# Mutating a minibinder against a bacterial P-II protein

A loop phenylalanine, directly preceded by an arginine and an aspartate, marked this site on a bacterial nitrogen regulatory protein of the P-II family. The binder was a helical miniprotein of 94 residues. All structures and outcomes here came from a structure prediction model, so real binding may differ.

Target sequence: MKRKLLTVITEQALERQLVQCIKAAGAHGYTITEARGEGQRGVRNADFDQGANIRVEVVCEANVAQQISEELHRRYFRDFAMVLYLSDVEVLRPEKF

Starting binder: PSVLERIFQKLLRVETEKEKEKAIELLREYRKNPKLTPEAKELVRLSMLAVHVKDDPKGSREVFRQMQKLEEAVAGFLDDFEDVVDEVLRLAKQ

Here is the predicted structure of the unmutated complex.
């Protein structure tokens, strides 16, 4: 069964806002893990602790992934560090739901 | 309470969605000021984030923790920034 994997990497402070957006779009679940990393332009504010980042992963249908991506882009992309990307995935347990 | 704590508590008192949107807009414009140091610009960005997450105690604590890490670097800016925040909040209530 083919689905999208939406991955969002951003500031931990936005966790609740991300979860609310994910649930509002109709996604059934998500996974949150701690994240650290360095982007293509180097480490942001290397002289400051940048605070904890999170990675939020959602396996969902393409229209749900698109809706989440558009809302997060509208709300947060201008002012906050946020990375979003989509991957194609194959779900090994066919949807029984 | 420190000047930073006063600023933070003021940002949490934004009440309506309309006031939040206006406050964030005004802070975004202020952040463009080329005379601000990188650390001052980061404090303004964190202030915008504080307004975004004001109703989430966990998010709010994380934002304040990040602001505290900047406190020494922005100490000379804090009094001026408190005045900016006061004006932002006043305009947001119009």
């Amino acid at each position: 069964m083919k689905r999208k994997l939406l991955t969002v990497i951003t500031e931990q402070a936005l966790e609740r806002q991300l979860v609310q957006c994910i649930k509002a779009a109709g996604a059934h679940g998500y996974t949150i893990t701690e994240a650290r990393g360095e982007g293509q332009r180097g480490v942001r504010n290397a002289d400051f602790d940048q605070g904890a980042n999170i990675r939020v992963e959602v396996v969902c249908e393409a229209n749900v992934a698109q809706q989440i991506s558009e809302e997060l882009h509208r709300r947060y992309f201008r002012d906050f560090a946020m990375v979003l990307y989509l991957s194609d995935v194959e779900v090994l347990r066919p949807e029984k739901f | 309470p420190s000047v930073l704590e006063r600023i933070f508590q003021k940002l949490l008192r934004v009440e309506t969605e309309k006031e939040k949107e206006k406050a964030i807009e005004l802070l975004r414009e202020y952040r463009k000021n080329p005379k601000l140091t990188p650390e001052a610009k980061e404090l303004v960005r964190l202030s915008m984030l504080a307004v975004h997450v004001k109703d989430d105690p966990k998010g709010s604590r994380e934002v304040f923790r990040q602001m505290q890490k900047l406190e020494e670097a922005v100490a000379g800016f804090l009094d001026d920034f408190e005045d900016v925040v006061d004006e932002v909040l006043r305009l947001a209530k119009q």

In the starting model, the binder's third helix lay across that phenylalanine, Phe80, and the target's Leu14, Tyr76 and Asp79. Its fourth helix reached the target's Ala13 and the loop from Phe48 to Gly51. Each variant was built from and compared with the working design, meaning the best one up to that point. All mutations were in the binder.

## Gly59Ala and Arg65Asn

Gly59Ala with Arg65Asn was predicted to improve binding. In the fourth helix, Gly59 had only grazed the target's Ala13, whereas alanine rested against it. A methyl group can fill a small gap, and alanine also suits a helix better than glycine. Position 65 made no consistent contact with either side chain, while binder Glu62 traded its contact with Ala13 for a hydrogen bond to target Gln12. Both mutations entered the working design, their separate effects unresolved by this variant.

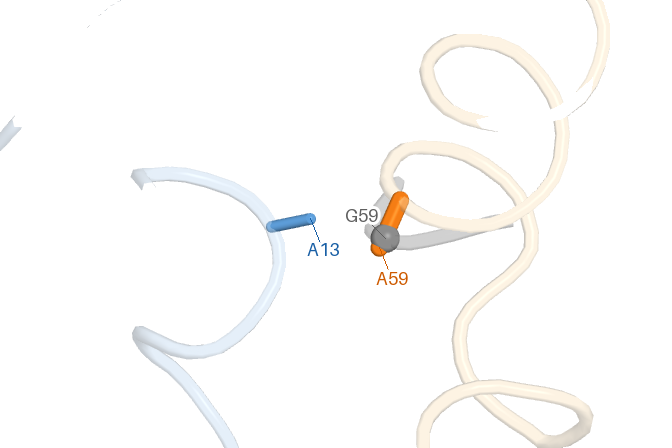
Gly59Ala beside the target's Ala13, with the old side chain in gray, the new one in orange and target residues in blue. Dashes in these pictures mark polar contacts in a single prediction; a bond that most other predictions lack is treated as absent in the text.

## Met48Tyr and Leu49Trp

Predicted binding was far weaker with Met48Tyr and Leu49Trp. In the third helix, Met48 had leaned on the target's Asp79, and Leu49 on its Leu14 and Phe80. The model could not place the variant reliably, so there were no new contacts to read. Two large rings may simply not have fitted, and the pair was dropped.

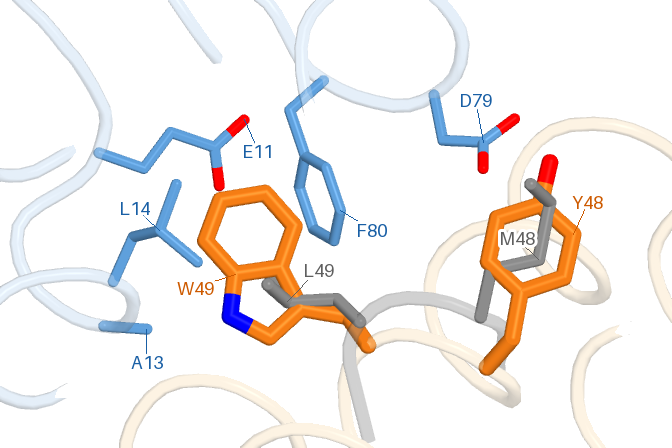
Met48Tyr and Leu49Trp with the target's Glu11, Ala13, Leu14, Asp79 and Phe80.

## Asp56Ser and Ala59Val

Asp56Ser plus Ala59Val was predicted to diminish binding. Asp56, in a binder loop, had lain against the target's Arg16. Serine formed a hydrogen bond there but offered no complementary charge. Valine still met target Ala13, while binder Glu62 lost its bond to target Gln12. The missing charge or the extra bulk could have been responsible, and neither mutation was kept.

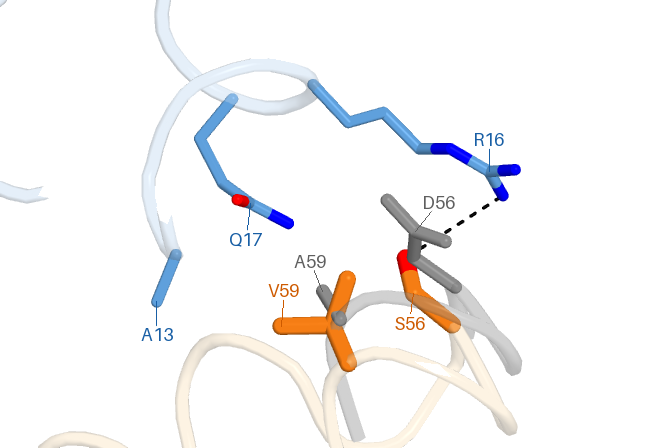
Asp56Ser and Ala59Val near the target's Ala13, Arg16 and Gln17.

## Glu39Tyr and Leu49Ile

The variant carrying Glu39Tyr and Leu49Ile was expected to be a much weaker binder. Tyrosine touched the target's Phe48, as glutamate had. Isoleucine held on to target Phe80 but no longer reached Leu14, perhaps because it branches closer to the backbone than leucine does. Binder Arg28 and Arg45 also lost packing against target Asp79 and Phe80, respectively. The working design stayed as it was.

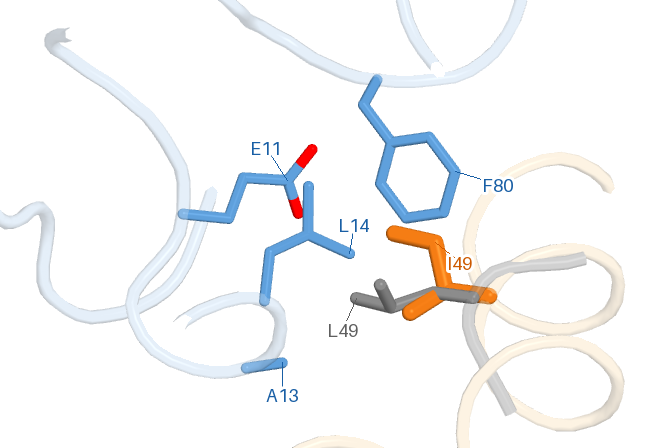
Leu49Ile among the target's Glu11, Ala13, Leu14 and Phe80.

## Ile24Asn and Asp55Gln

Together, Ile24Asn and Asp55Gln were predicted to destabilize the complex. In the second helix, Ile24 had just brushed the target's Asp79, and asparagine made a hydrogen bond to it. Loop position 55 kept its backbone hydrogen bond to target Arg16 but lost its negative charge. Binder Met48 gained contact with target Phe80, while Arg45 slipped off that ring and His52 off target Tyr76. The new bond evidently did not compensate, and both mutations were discarded.

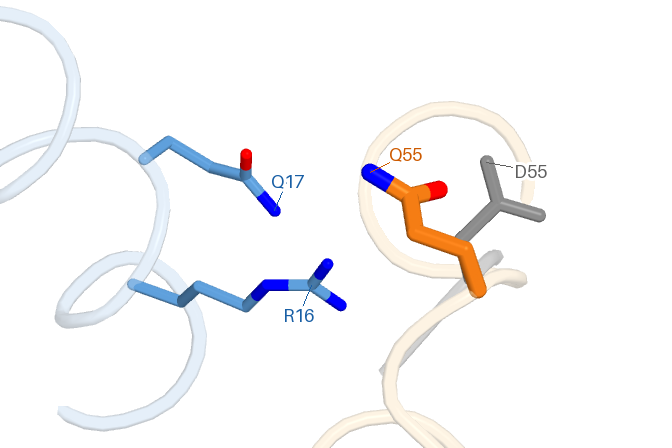
Asp55Gln next to the target's Arg16 and Gln17.

## His52Phe and Arg61Lys

His52Phe with Arg61Lys was predicted to impair binding. His52, in the third helix, had sat against the target's Tyr76 and Phe80. Phenylalanine kept those contacts, reached target Leu14 and Gln17, and made a backbone hydrogen bond to Gln17. Position 61 stayed clear of the target. Binder Arg28 shifted its packing from target Asp79 to Arg78, and Arg45 left Phe80, so the larger ring may have gained at its neighbors' expense. The pair was not retained.

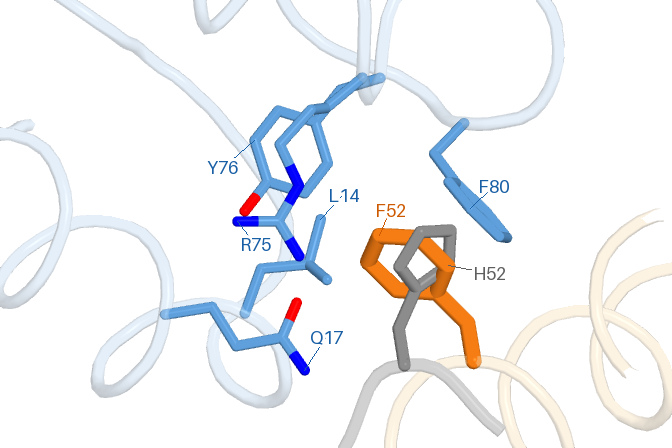
His52Phe with the target's Leu14, Gln17, Arg75, Tyr76 and Phe80.

## Met48Ile

On its own, Met48Ile was predicted to boost binding. Methionine had rested only on the target's Asp79, whereas isoleucine lay against both Asp79 and Phe80. Binder Arg28 also settled against target Arg78. A compact, branched side chain probably presented a firmer hydrophobic surface to the ring than flexible methionine did. Ile48 joined the working design.

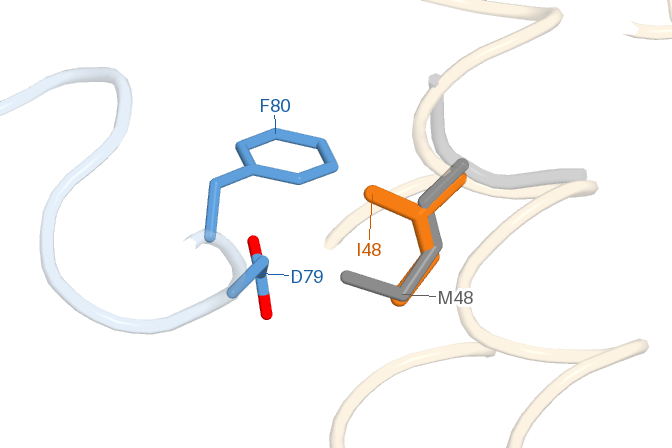
Met48Ile beside the target's Asp79 and Phe80.

## Glu17Leu and Ile24Trp

With Glu17Leu and Ile24Trp, predicted binding was much weaker. Position 17, in the second helix, had no lasting target contact before or after. Tryptophan lost even the light touch that Ile24 had made with the target's Asp79, and binder Arg28 stopped packing against that aspartate, although Leu70 met target Phe48. These small shifts did not fully explain so large a drop. Both mutations were left behind.

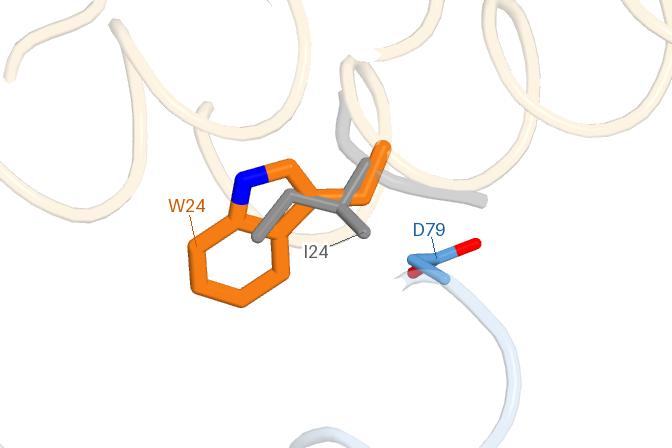
Ile24Trp shown with the target's Asp79.

## Glu39Met and Ile48Ala

Glu39Met and Ile48Ala were predicted to destabilize the complex severely. Position 39 made no dependable contact here with either residue. Alanine gave up isoleucine's hold on the target's Asp79 and only skimmed Phe80, plausibly leaving a gap. Binder Arg45 lost Phe80 too, and Asp55 lost its backbone bond to target Arg16. New contacts, from binder Ile24 to Asp79 and His52 to target Gln17, did not rescue the variant, and it was set aside.

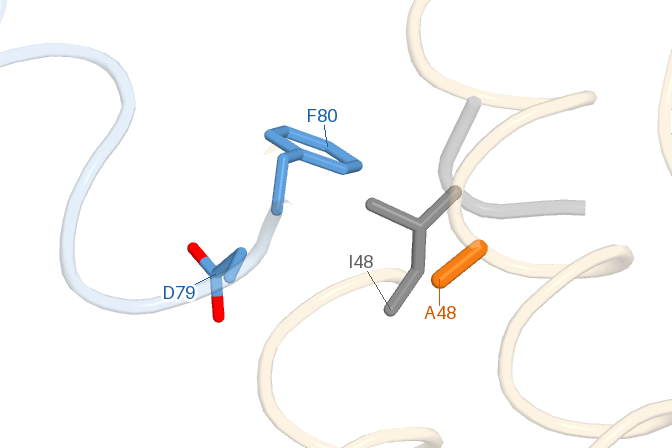
Ile48Ala near the target's Asp79 and Phe80.

## Lys58Glu and Ala59Ile

Combining Lys58Glu with Ala59Ile was predicted to diminish binding sharply. Position 58 did not engage the target with either charge, and isoleucine touched the target's Ala13 as alanine had. In the adjoining binder loop, Asp56 gained a salt bridge to target Arg16 while Asp55 lost its backbone bond to it. Extra bulk may have nudged the loop, though the charge reversal could also have mattered. Neither mutation was carried forward.

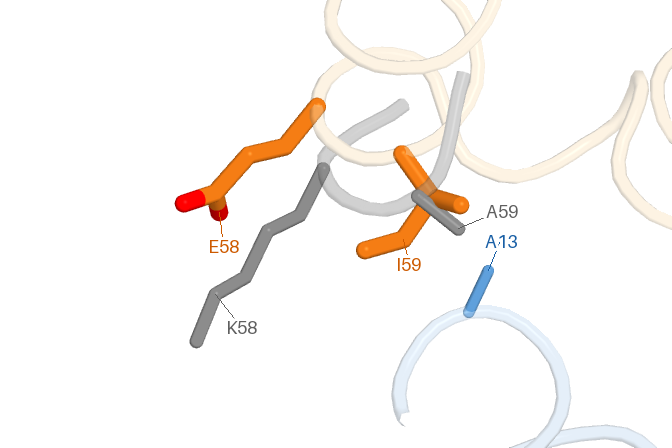
Lys58Glu and Ala59Ile with the target's Ala13.

## Asp56Arg and Ala59Val

Asp56Arg paired with Ala59Val was expected to give a far weaker binder. The old residues had contacted the target's Arg16 and Ala13, respectively, but the variant had no trustworthy placement on the target. It fared worse than the earlier valine variant with Ser56, which would fit repulsion between Arg56 and target Arg16, although Ile48 had been added in between. The working design was unchanged.

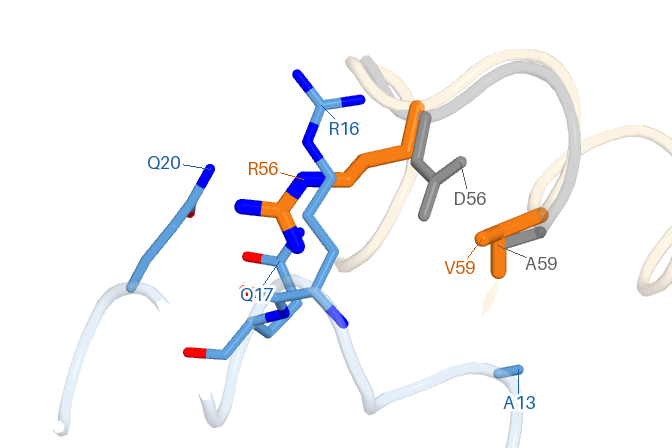
Asp56Arg and Ala59Val laid onto the earlier design's pose, with the target's Ala13, Arg16, Gln17 and Gln20.

## Ala59Gly

Predicted binding was weaker after the single reversion Ala59Gly. Close contact with the target's Ala13 faded to a graze, with no other contact changes. This isolated the value of the methyl group, whether for packing or for helix stability. Since the valine and isoleucine variants had also lost ground, albeit alongside other mutations, alanine appeared to be the best-fitting size, and it stayed.

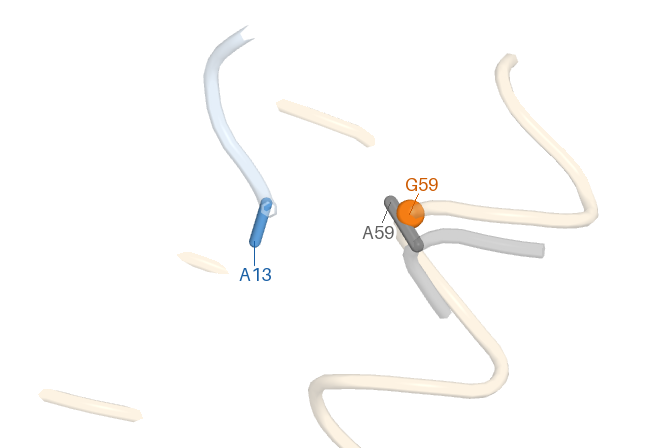
Ala59Gly opposite the target's Ala13.

## His52Leu and Gln66Glu

His52Leu and Gln66Glu were predicted to impair binding greatly. Leucine preserved histidine's contacts with the target's Tyr76 and Phe80. In the fourth helix, Gln66 had lightly touched target Asp49 and Gly51, and glutamate retained only Gly51, possibly repelled by the nearby acids Asp49 and Glu11. Binder Arg45 lost target Phe80, and at target Arg16 a salt bridge from Asp56 replaced the backbone bond from Asp55. The pair was rejected.

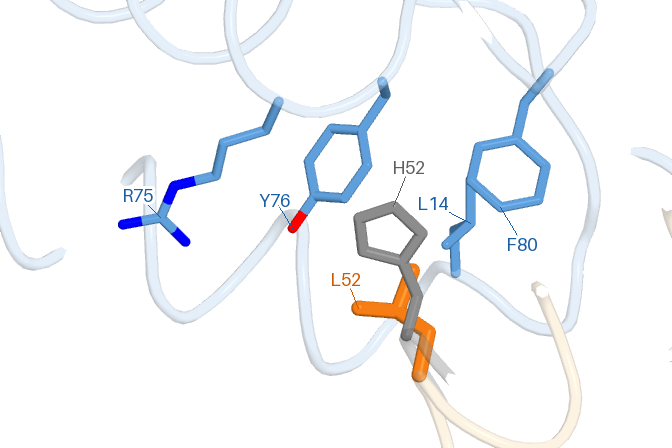
His52Leu with the target's Leu14, Arg75, Tyr76 and Phe80.

## Arg61Lys and Gln66Arg

Arg61Lys with Gln66Arg was predicted to stabilize the complex. Where glutamine had made only glancing contacts, Arg66 formed a salt bridge with the target's Glu11 and a hydrogen bond to the backbone of its Asp49. Binder Leu70 also met target Phe48, while position 61 remained out of contact. A long, positive side chain plausibly suited this acidic patch, though Gln66Arg was never tested alone. Both mutations went into the working design.

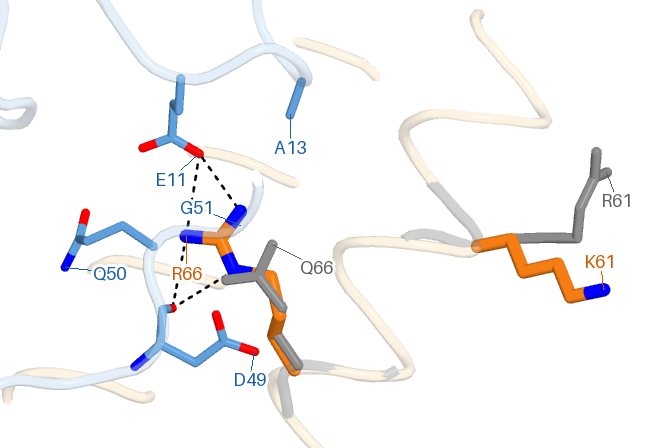
Gln66Arg and Arg61Lys with the target's Glu11, Ala13, Asp49, Gln50 and Gly51.

## Arg28Trp

Arg28Trp alone was predicted to diminish binding drastically. In the second helix, Arg28 had formed a salt bridge with the target's Asp79 despite lying close to the positive Arg78. Tryptophan touched only Arg78. Binder Arg45 lost its packing on Asp79, and Ile48 lost target Phe80. A new salt bridge from binder Glu25 to Arg78 and a hydrogen bond from His52 to Asp79 did not make up the difference. Pairing with Asp79 apparently outweighed any repulsion, so arginine remained.

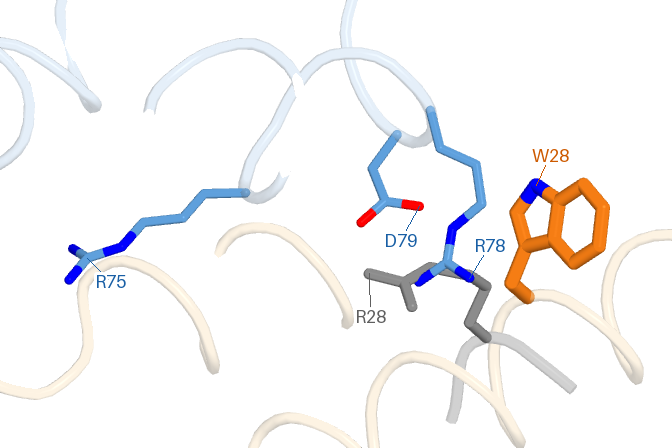
Arg28Trp beside the target's Arg75, Arg78 and Asp79.

## Ile48Met and Glu62Phe

The variant with Ile48Met and Glu62Phe was expected to be a weaker binder. Methionine again touched the target's Asp79 without reaching Phe80, consistent with the earlier gain from isoleucine. Phe62 swapped glutamate's faint contacts with target Gln12, Ala13 and Gly51 for packing against target Ala52. Binder Lys69 lost its salt bridge to target Asp49, although binder Glu17 gained one to target Arg75. Neither mutation was adopted.

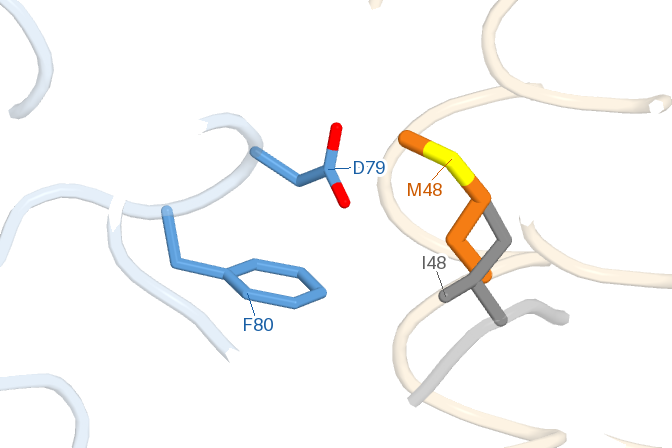
Ile48Met with the target's Asp79 and Phe80.

## The resulting design

The best design overall carried Met48Ile, Gly59Ala, Arg61Lys, Arg65Asn and Gln66Arg. Its predicted binding was much stronger than that of the starting binder, and its interface was modelled with confidence.

Final binder: PSVLERIFQKLLRVETEKEKEKAIELLREYRKNPKLTPEAKELVRLSILAVHVKDDPKASKEVFNRMQKLEEAVAGFLDDFEDVVDEVLRLAKQ

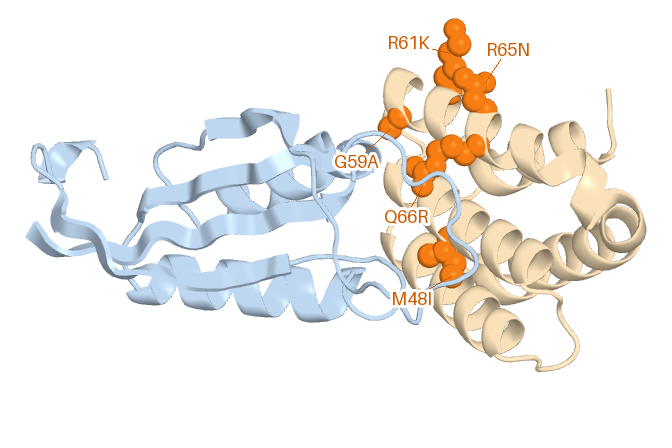
The whole final complex, with the target in pale blue, the binder in pale orange and side chains that differ from the start as orange spheres.

## What the predictions favored

The predictions favored medium-sized side chains around the target's Phe80: binder Ile48 against Asp79 and Phe80, Leu49 reaching Ala13, Leu14 and Phe80, and His52 against Tyr76 and Phe80. Opposite target Ala13, they favored a small alanine at position 59. Binder Glu39, Glu42 and Leu70 covered target Phe48.

Around this core, they favored complementary charges. Binder Arg28 paired with target Asp79, Arg45 and Arg66 with Glu11, and Lys69 with Asp49, while the acidic loop of Asp55 and Asp56 held target Arg16. The evidence was cleanest for Arg28, Ile48 and Ala59, each tested by a single mutation.

The predictions argued against removing the charge at binder position 28 or the methyl group at 59. Less certainly, since these mutations came in pairs, they disfavored large rings at 24, 48 and 49, alanine at 48, isoleucine at 49, phenylalanine or leucine at 52, branched residues at 59, and like charges facing the target at 56 or 66.